Design review of a nanobody against an Aquimarina HTH domain protein

The target is a helix-turn-helix (HTH) domain-containing protein from Aquimarina, and the sequence used may be just one domain of it. The site combines a helical face, bearing both charged and hydrophobic side chains, with neighbouring loops.

Target sequence: MNVIIKQIELIERVDQLIRLQATGCPISLSQRLGVSRTTLYRLINTMKELNAPVTYDPAAQSFVYEEAVGFQFGFYGRGVIRNTLMKHS

Starting nanobody, 123 residues: QVQLVESGGGLVQAGGSLRLSCTASGRTSGIVGTAWFRQAPGKERDRVSAIFFDDGFIWYHDSVKGRFTISRDNAKNTVYLQMNSLKPEDTAVYYCAALSREDTPGERYKTYWGQGTQVTVSS

Predicted starting complex, target first:
């Protein structure tokens, strides 16, 4: 399995959990992801290096984003543009 | 674009039960998970429960674990919150939120919110 793809899948899962405020504490999150706590903290640091404003909120017992942020990885289609071009073509 | 409508709130005596529904409409095929939140008077919005559709992962806040059950009916695009053994402390406006996978550049996931349904638990 490609290591980069696995890391991206884990980051995407963390992003989903943050957006629904359902990560739990670091121990719970690491168990849910099937990774060690050390691996989880490396993953969180990777997200920070990619400019995610992620932090752990002890009162919420969840990782949170400190400000609104979009997440995307991979190639995306131009479906909205495609509809516009069909009108002009 | 996803629209969410909550229903099933109301007034109930302590120890009673209610079932909340969250029905999604519009472009629902992208929804990857749904969560329930609640906001009591004078408090910040708090997490209640979540369900993720791809792996079936379910989460409960400790204050409701064992009393509340989240479930999904895929055919009806509806997520339920069965609330048993209700306490006055459960009094709040309950909101559902759906996380949708989008094809918008720069934003893979977007959260859509319902307008809420009032739950009041009398002692």
């Amino acid at each position: 399995m490609n290591v980069i793809i696995k890391q991206i899948e884990l980051i995407e899962r963390v992003d989903q959990l943050i957006r629904l405020q359902a990560t739990g504490c670091p121990i719970s999150l690491s168990q849910r992801l099937g990774v060690s706590r050390t691996t989880l903290y490396r993953l969180i640091n990777t997200m920070k290096e990619l400019n995610a404003p992620v932090t752990y909120d002890p009162a919420a017992q969840s990782f949170v984003y400190e400000e609104a942020v979009g997440f995307q990885f991979g190639f995306y289609g131009r479906g909205v543009i495609r509809n516009t071009l069909m009108k002009h073509s | 674009q996803v629209q969410l409508v909550e229903s099933g709130g109301g007034l109930v005596q302590a120890g009673g039960s209610l079932r909340l529904s969250c029905t999604a409409s519009g472009r629902t095929s992208g929804i990857v998970g749904t969560a329930w939140f609640r906001q009591a008077p004078g408090k910040e919005r708090d997490r209640v429960s979540a369900i993720f559709f791809d792996d079936g992962f379910i989460w409960y806040h400790d204050s409701v674990k064992g009393r509340f059950t989240i479930s999904r009916d895929n055919a009806k695009n509806t997520v339920y919150l069965q609330m048993n053994s209700l306490k006055p402390e459960d009094t709040a406006v309950y909101y559902c939120a759906a996380l949708s996978r989008e094809d918008t550049p720069g934003e893979r996931y977007k959260t859509y919110w319902g307008q809420g349904t009032q739950v009041t638990v009398s002692s």

Numbering is sequential along each chain and follows no antibody scheme. Every structure and binding outcome here comes from computation, and none from experiment.

At the start, the binder's CDR2 and nearby framework cover the target's Leu17, Leu20, Gln21 and Ala22. CDR3 reaches from the target's Glu12, Gln16 and Arg19 to its loop around Phe71. Each round makes one or two swaps in the working design, the best so far, and is judged against it.

Round 1. The G33R variant is predicted to be a much weaker binder than the starting design, which stays in place. Gly33, in CDR1, only grazes the target's Leu20, and with arginine there the complex cannot be placed reliably. A long, charged side chain probably finds no room beside that leucine, although losing glycine's backbone freedom could also matter.

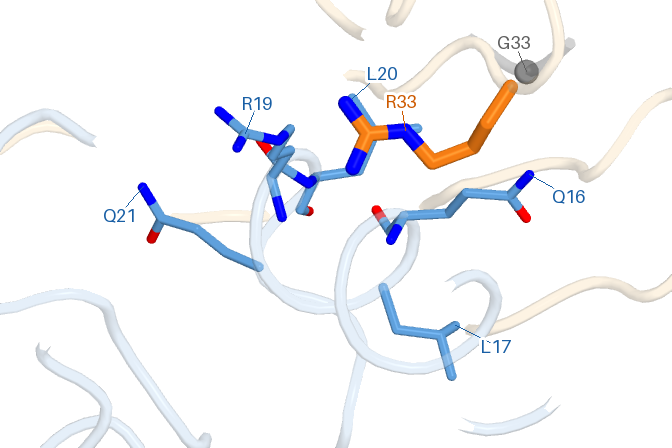
G33R laid onto the earlier pose near target Leu20 and Gln21, with the old side chain gray, the new one orange and target residues blue, as in all close-ups. Here and below, any dashes link polar atoms that lie close in one sampled model; the text goes by what most predictions agree on, which may be fewer bonds.

Round 2. The predicted effect of T104S and G106D together is an improvement, and both CDR3 swaps enter the working design. Ser104 makes a backbone hydrogen bond to the target's Gln72, which threonine only brushed. Asp106 gives up glycine's backbone bond to that same residue. The binder's Arg108 also gains a hydrogen bond to Gln72, while its Tyr109 leaves the target's Phe71. The loop seems to settle differently, but neither swap can be credited alone.

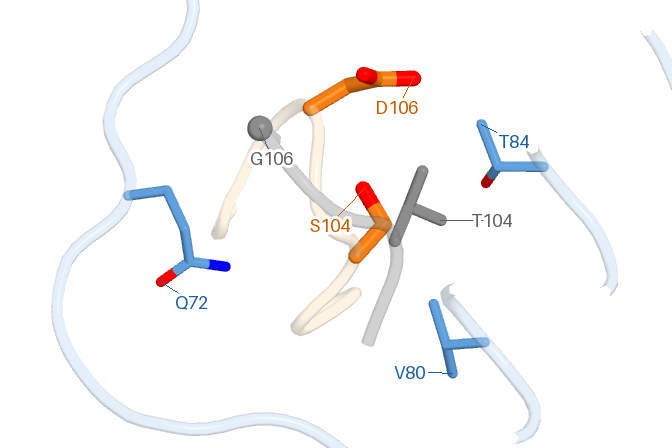
G106D and T104S, with target Gln72, Val80 and Thr84.

Round 3. With F57S and S104T, the modelled interaction is badly undermined, and both are dropped. Phe57, in CDR2, had rested against the target's Leu17 and Arg32, and Ser104 had bonded to its Gln72. The variant has no dependable binding position. Since the starting design docks with Thr104, losing the aromatic ring is the likelier cause, though it is not isolated.

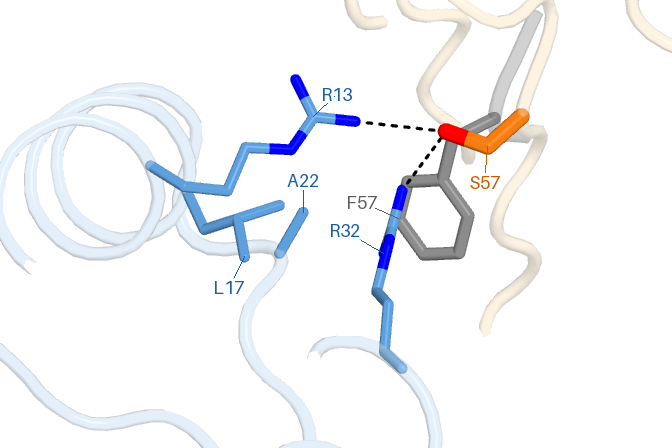
F57S, with target Arg13, Leu17, Ala22 and Arg32.

Round 4. E107D is predicted to stabilize the complex and is carried forward. Glu107 only skimmed the target's loop from Gly70 to Gln72. Aspartate forms a salt bridge with target Arg19, sits against Gly70 and hydrogen-bonds to the Phe71 backbone. The binder's Tyr109 also engages Arg19, while its Pro105 leaves target Tyr76. The charge is unchanged, so the shorter side chain presumably fits better between helix and loop.

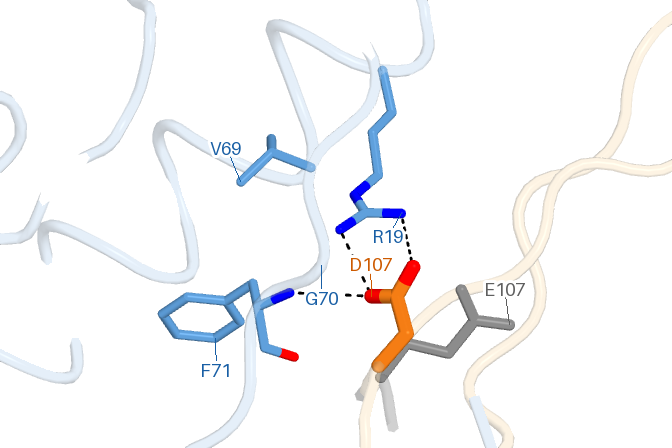
E107D, with target Arg19, Val69, Gly70 and Phe71.

Round 5. With K110R, the modelled complex seems just as tightly bound, and the working design keeps lysine. Neither side chain holds a lasting contact with the target, which fits the indifference of this CDR3 position to an exchange of positive residues.

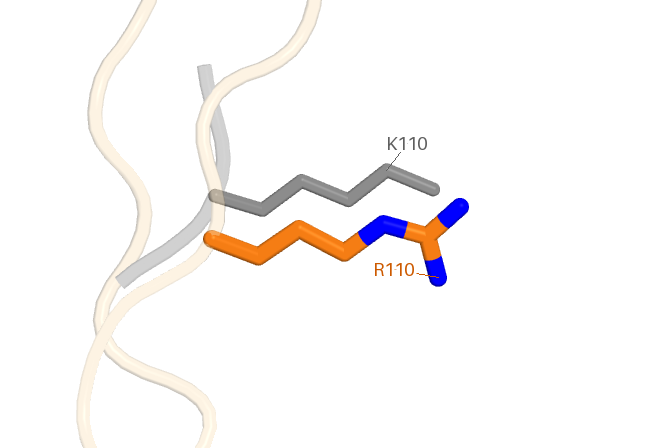
K110R, with no target residue close enough to be drawn.

Round 6. The Y109G variant is predicted to be a far weaker binder and is discarded. Tyr109 lies along the target's Glu12, Gln16 and Arg19, hydrogen-bonding to Glu12 and Gln16 and, through its backbone, to Arg19. With glycine, no trustworthy arrangement emerges. Removing the side chain probably both uncovers the helix and loosens CDR3.

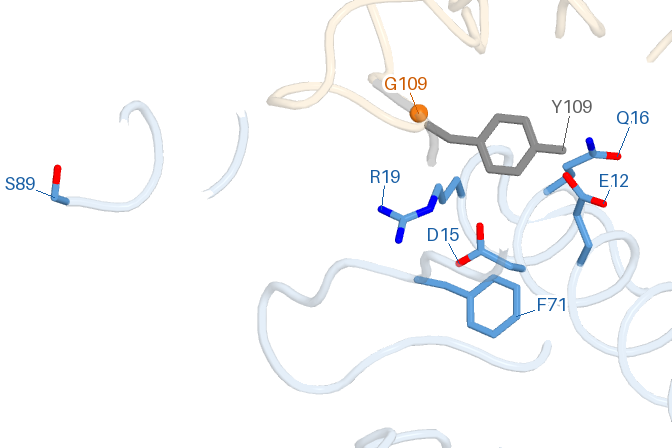
Y109G, with target Glu12, Gln16, Arg19 and Phe71.

Round 7. The computed effect of F52S and D103T on binding is a large reduction, so neither is kept. Phe52, in CDR2, covered the target's Gln16, Leu17 and Leu20, whereas serine only grazes Arg32. The binder's Ala35 also loses target Leu20, and its Asp54 loses the salt bridge to Arg13. Position 103 merely trades a faint contact with target Gln72 for one with Val80. The missing ring is the more plausible cause, though the swaps come together.

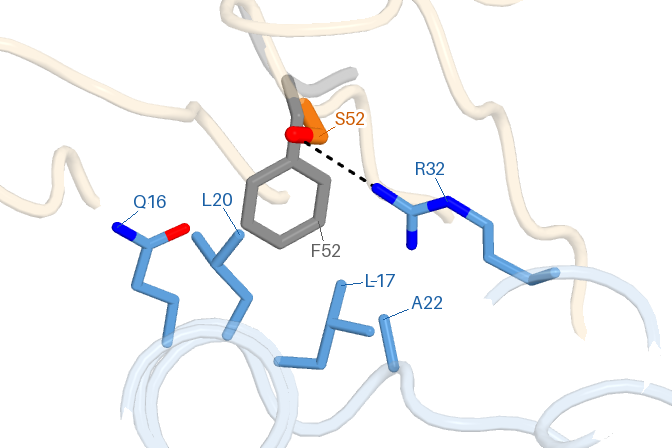
F52S, with target Gln16, Leu17, Leu20 and Arg32.

Round 8. Under A50G and R108D, the predicted interaction is severely undermined, and both are set aside. Arg108 had formed a salt bridge with the target's Glu12 and hydrogen bonds along Phe71, Gln72 and Phe73. Aspartate still bonds to that loop but loses Glu12, and Gly50 loses alanine's light touch on target Ala22. The whole binder shifts, with its Ala35 leaving target Leu20 and its Phe37 and Arg47 leaving Gln21. Charge reversal is the natural suspect, but the pair cannot establish it.

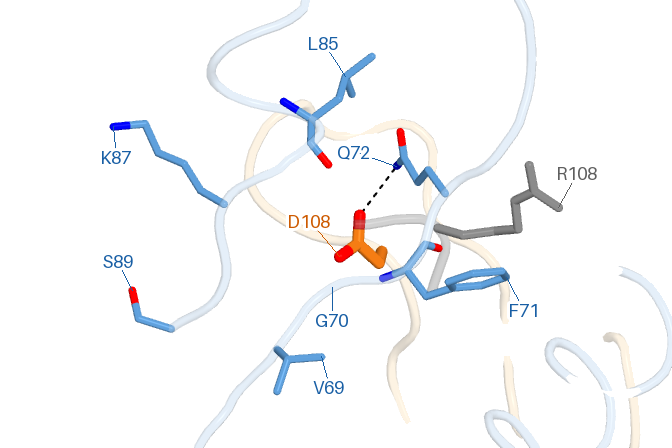
R108D, with target Gly70, Phe71 and Gln72.

Round 9. R108E is predicted to destabilize the complex greatly, and arginine stays. Glutamate keeps the backbone pairing and side-chain contact with the target's Phe71, but loses the bonds to Gln72 and Phe73 and puts a negative charge beside Glu12. This single swap supports the inference that the position needs a positive hydrogen-bond donor, since backbone pairing alone does not rescue it.

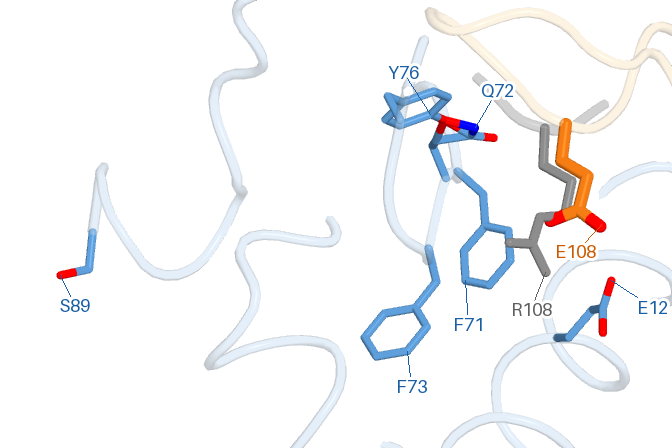
R108E, with target Glu12, Phe71, Gln72 and Phe73.

Round 10. With Y109W, the modelled complex seems more loosely bound, so tyrosine remains. Tryptophan still lies against the target's Glu12, Gln16 and Arg19, but makes none of tyrosine's hydrogen bonds. It fares better than glycine, suggesting that aromatic bulk does part of the job and well-placed hydrogen bonds do the rest.

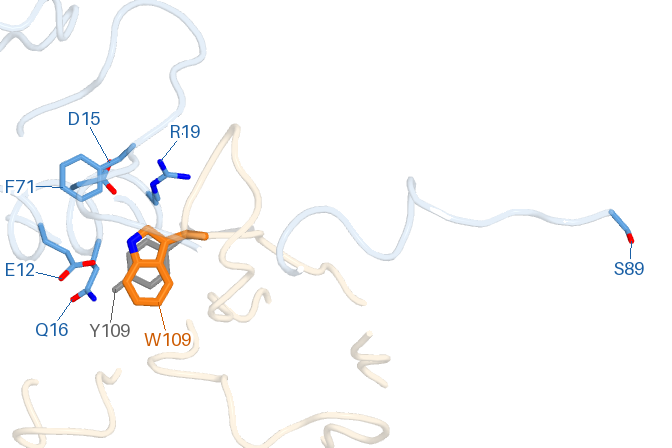
Y109W, with target Glu12, Gln16 and Arg19.

Round 11. The F57Q variant is predicted to be a weaker binder and is not adopted. Glutamine finds a hydrogen bond to the target's Arg13 but abandons Leu17 and Arg32. A flat ring can lie against both a leucine and an arginine, and the new polar contact apparently does not make up for that.

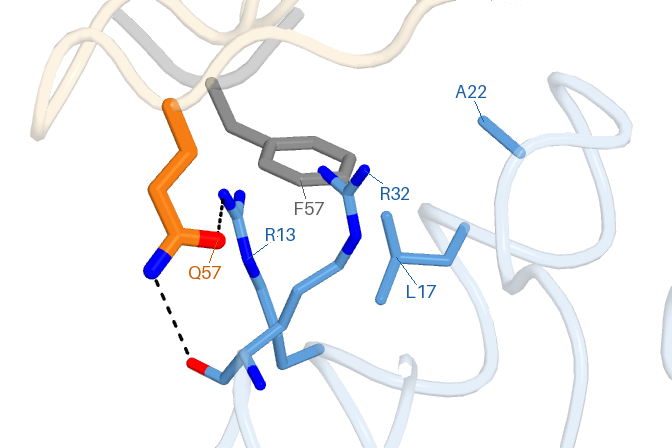
F57Q, with target Arg13, Leu17 and Arg32.

Round 12. The predicted effect of D103N is neutral, and the working design is unchanged. Aspartate and asparagine both sit at the fringe of the target's Gln72, so the negative charge at this CDR3 position appears to contribute little.

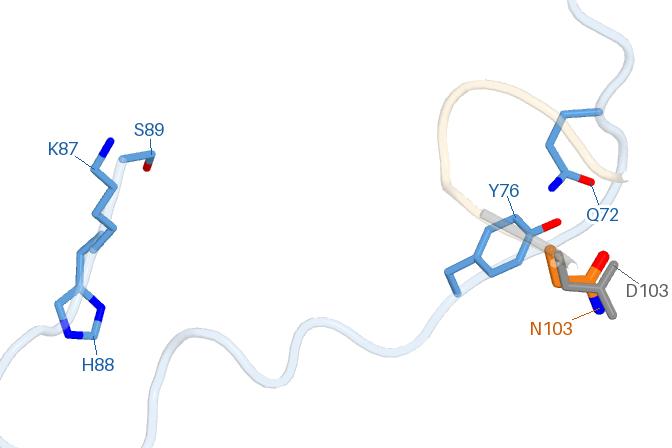
D103N, with target Gln72 and Tyr76.

Round 13. Due to L99Y, the computed interaction is heavily undermined, and leucine is retained. Leu99, at the base of CDR3, nestles among the target's Gln16, Arg19 and Leu20. Tyrosine leaves the binder without a credible placement, probably because this space cannot take a longer, rigid ring with a polar tip.

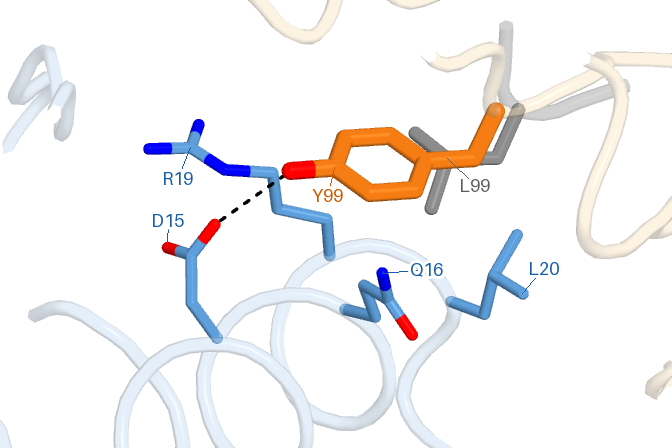
L99Y, with target Gln16, Arg19 and Leu20.

Round 14. W59L is predicted to stabilize the complex and joins the working design. Leucine keeps tryptophan's contact with the target's Ala22, so the differences lie elsewhere. The binder's Phe52 now reaches Ala22, its His61 meets target Gln61, and its Pro105 returns to Tyr76, while its Arg47 no longer rests against Ala60. A smaller side chain in CDR2 may let its neighbours sit closer.

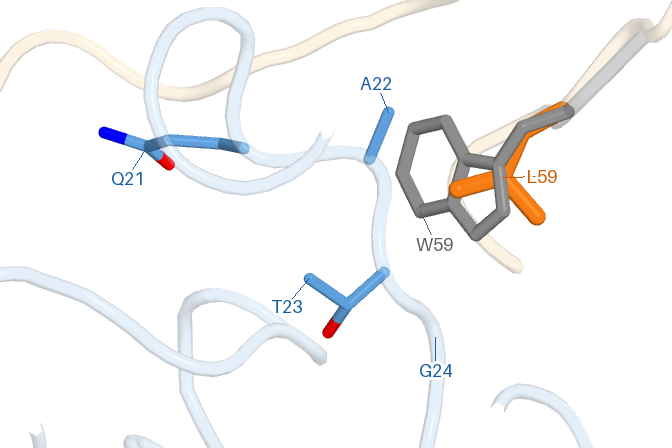
W59L, with target Gln21, Ala22, Thr23 and Gly24.

Round 15. With F57Y and D107G, the modelled complex seems just as tightly bound, and neither swap is taken up. Tyr57 preserves the contacts with the target's Leu17 and Arg32. Gly107 loses the salt bridge to target Arg19 and the bond to the Phe71 backbone, and nearby CDR3 contacts also disappear. The contacts do not explain the tie. Tyrosine may offset a loss, or round 4 may owe as much to removing glutamate as to adding aspartate.

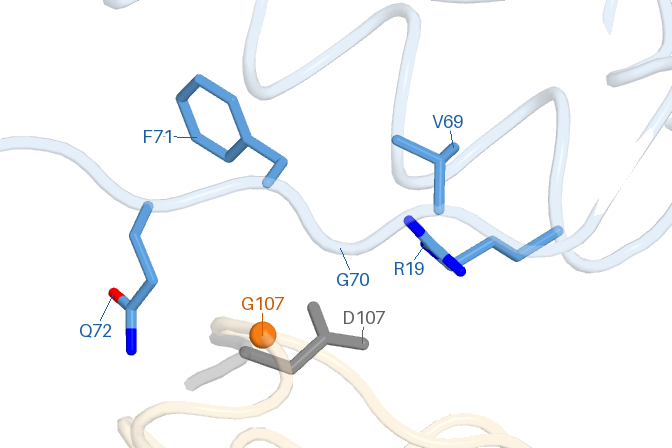
D107G, with target Arg19, Gly70, Phe71 and Gln72.

Round 16. The variant with F57R and S104G is predicted to be a weaker binder and is dropped. Arg57 loses the target's Leu17 and brings its positive charge close to Arg32. Gly104 keeps the backbone bond to target Gln72, but the binder's Asp107 loses its bonds to Arg19 and Phe71. Repulsion and lost hydrophobic cover would fit the other results at 57, though a more flexible CDR3 may contribute.

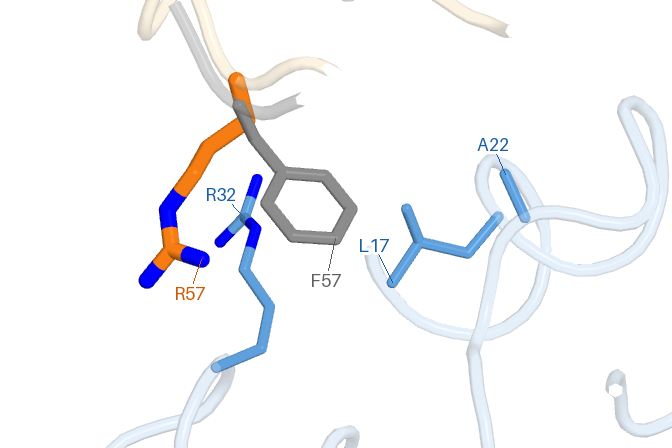
F57R, with target Leu17, Ala22 and Arg32.

Round 17. The computed effect of D55Q is neutral, so aspartate stays. Asp55, in CDR2, began beside the target's Arg13 and by now pairs with Arg32. Glutamine gives up that salt bridge and only brushes Arg13. The bridge may be worth little because water competes for both charges.

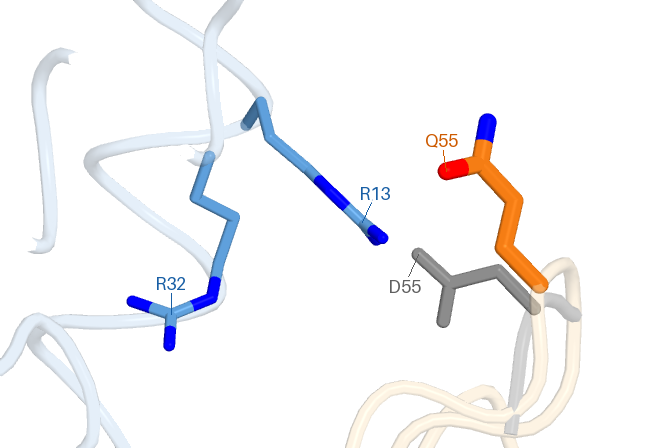
D55Q, with target Arg13 and Arg32.

Round 18. After D54E, the predicted interaction is undisturbed, and the working design stands. The longer acid loses aspartate's salt bridge to the target's Arg13 and finds no regular partner. Elsewhere, the binder's Pro105 gains target Ile81 and its His61 loses Gln61. This CDR2 salt bridge also looks dispensable.

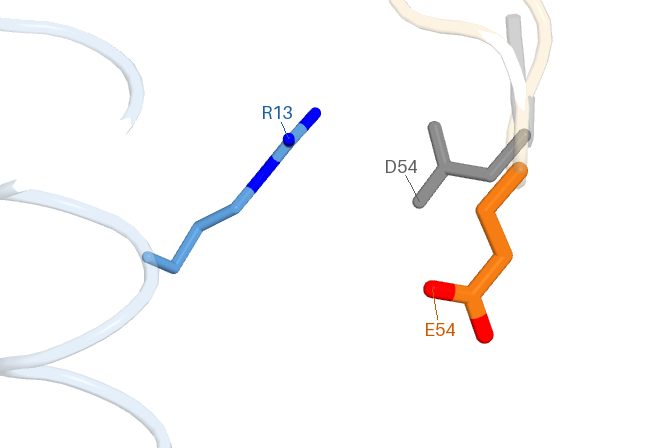
D54E, with target Arg13.

Round 19. F52D is predicted to destabilize the complex and is rejected. Aspartate makes salt bridges with the target's Arg13 and Arg32 but surrenders the ring's contacts with Gln16, Leu17, Leu20 and Ala22. The binder's Ala35 and Phe37 also leave Leu20, and its Phe57 leaves Leu17. Together with round 7, this suggests that Phe52 organizes a hydrophobic cluster that charge pairs cannot replace.

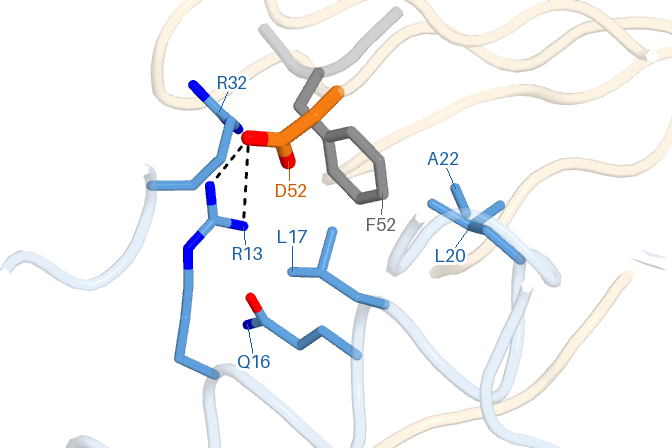
F52D, with target Arg13, Leu17, Leu20 and Arg32.

The best design overall is the one from round 14, carrying W59L, T104S, G106D and E107D. It is predicted to bind far better than the start, and its interface is modelled with confidence.

Final sequence: QVQLVESGGGLVQAGGSLRLSCTASGRTSGIVGTAWFRQAPGKERDRVSAIFFDDGFILYHDSVKGRFTISRDNAKNTVYLQMNSLKPEDTAVYYCAALSREDSPDDRYKTYWGQGTQVTVSS

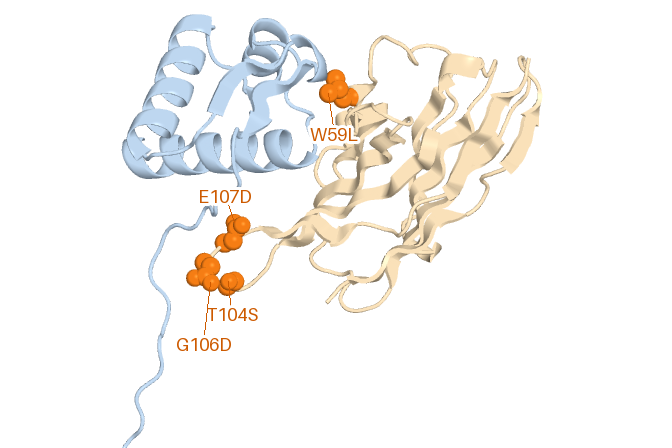
The whole final complex, with the target pale blue, the binder pale orange and the side chains that differ from the start as orange spheres.

Against this target, the predictions favor hydrophobic cover over its Leu17, Leu20 and Ala22. On the binder, that means phenylalanine at 52, an aromatic ring at 57, leucine at 99, and leucine in preference to tryptophan at 59, with Ala35 and Phe37 alongside.

They also favor a CDR3 that joins the target's helix to its loop from Gly70 to Phe73. Binder Arg108 supplies a positive charge for target Glu12 and hydrogen bonds for the loop, while Tyr109 supplies a hydrogen-bonding ring for Glu12 and Gln16. Aspartate is preferred to glutamate at 107, though its salt bridge may not be essential. Ser104 and Asp106 are supported only as a pair.

The predictions argue against an acid at binder position 108, glycine or tryptophan at 109, arginine at 33, tyrosine at 99, and small or flexible polar residues in place of the rings at 52 and 57. Positions 54, 55, 103 and 110 tolerate the mild swaps tried without predicted gain. Salt bridges to the target's Arg13 and Arg32 appear to be a poor trade for covering its leucines.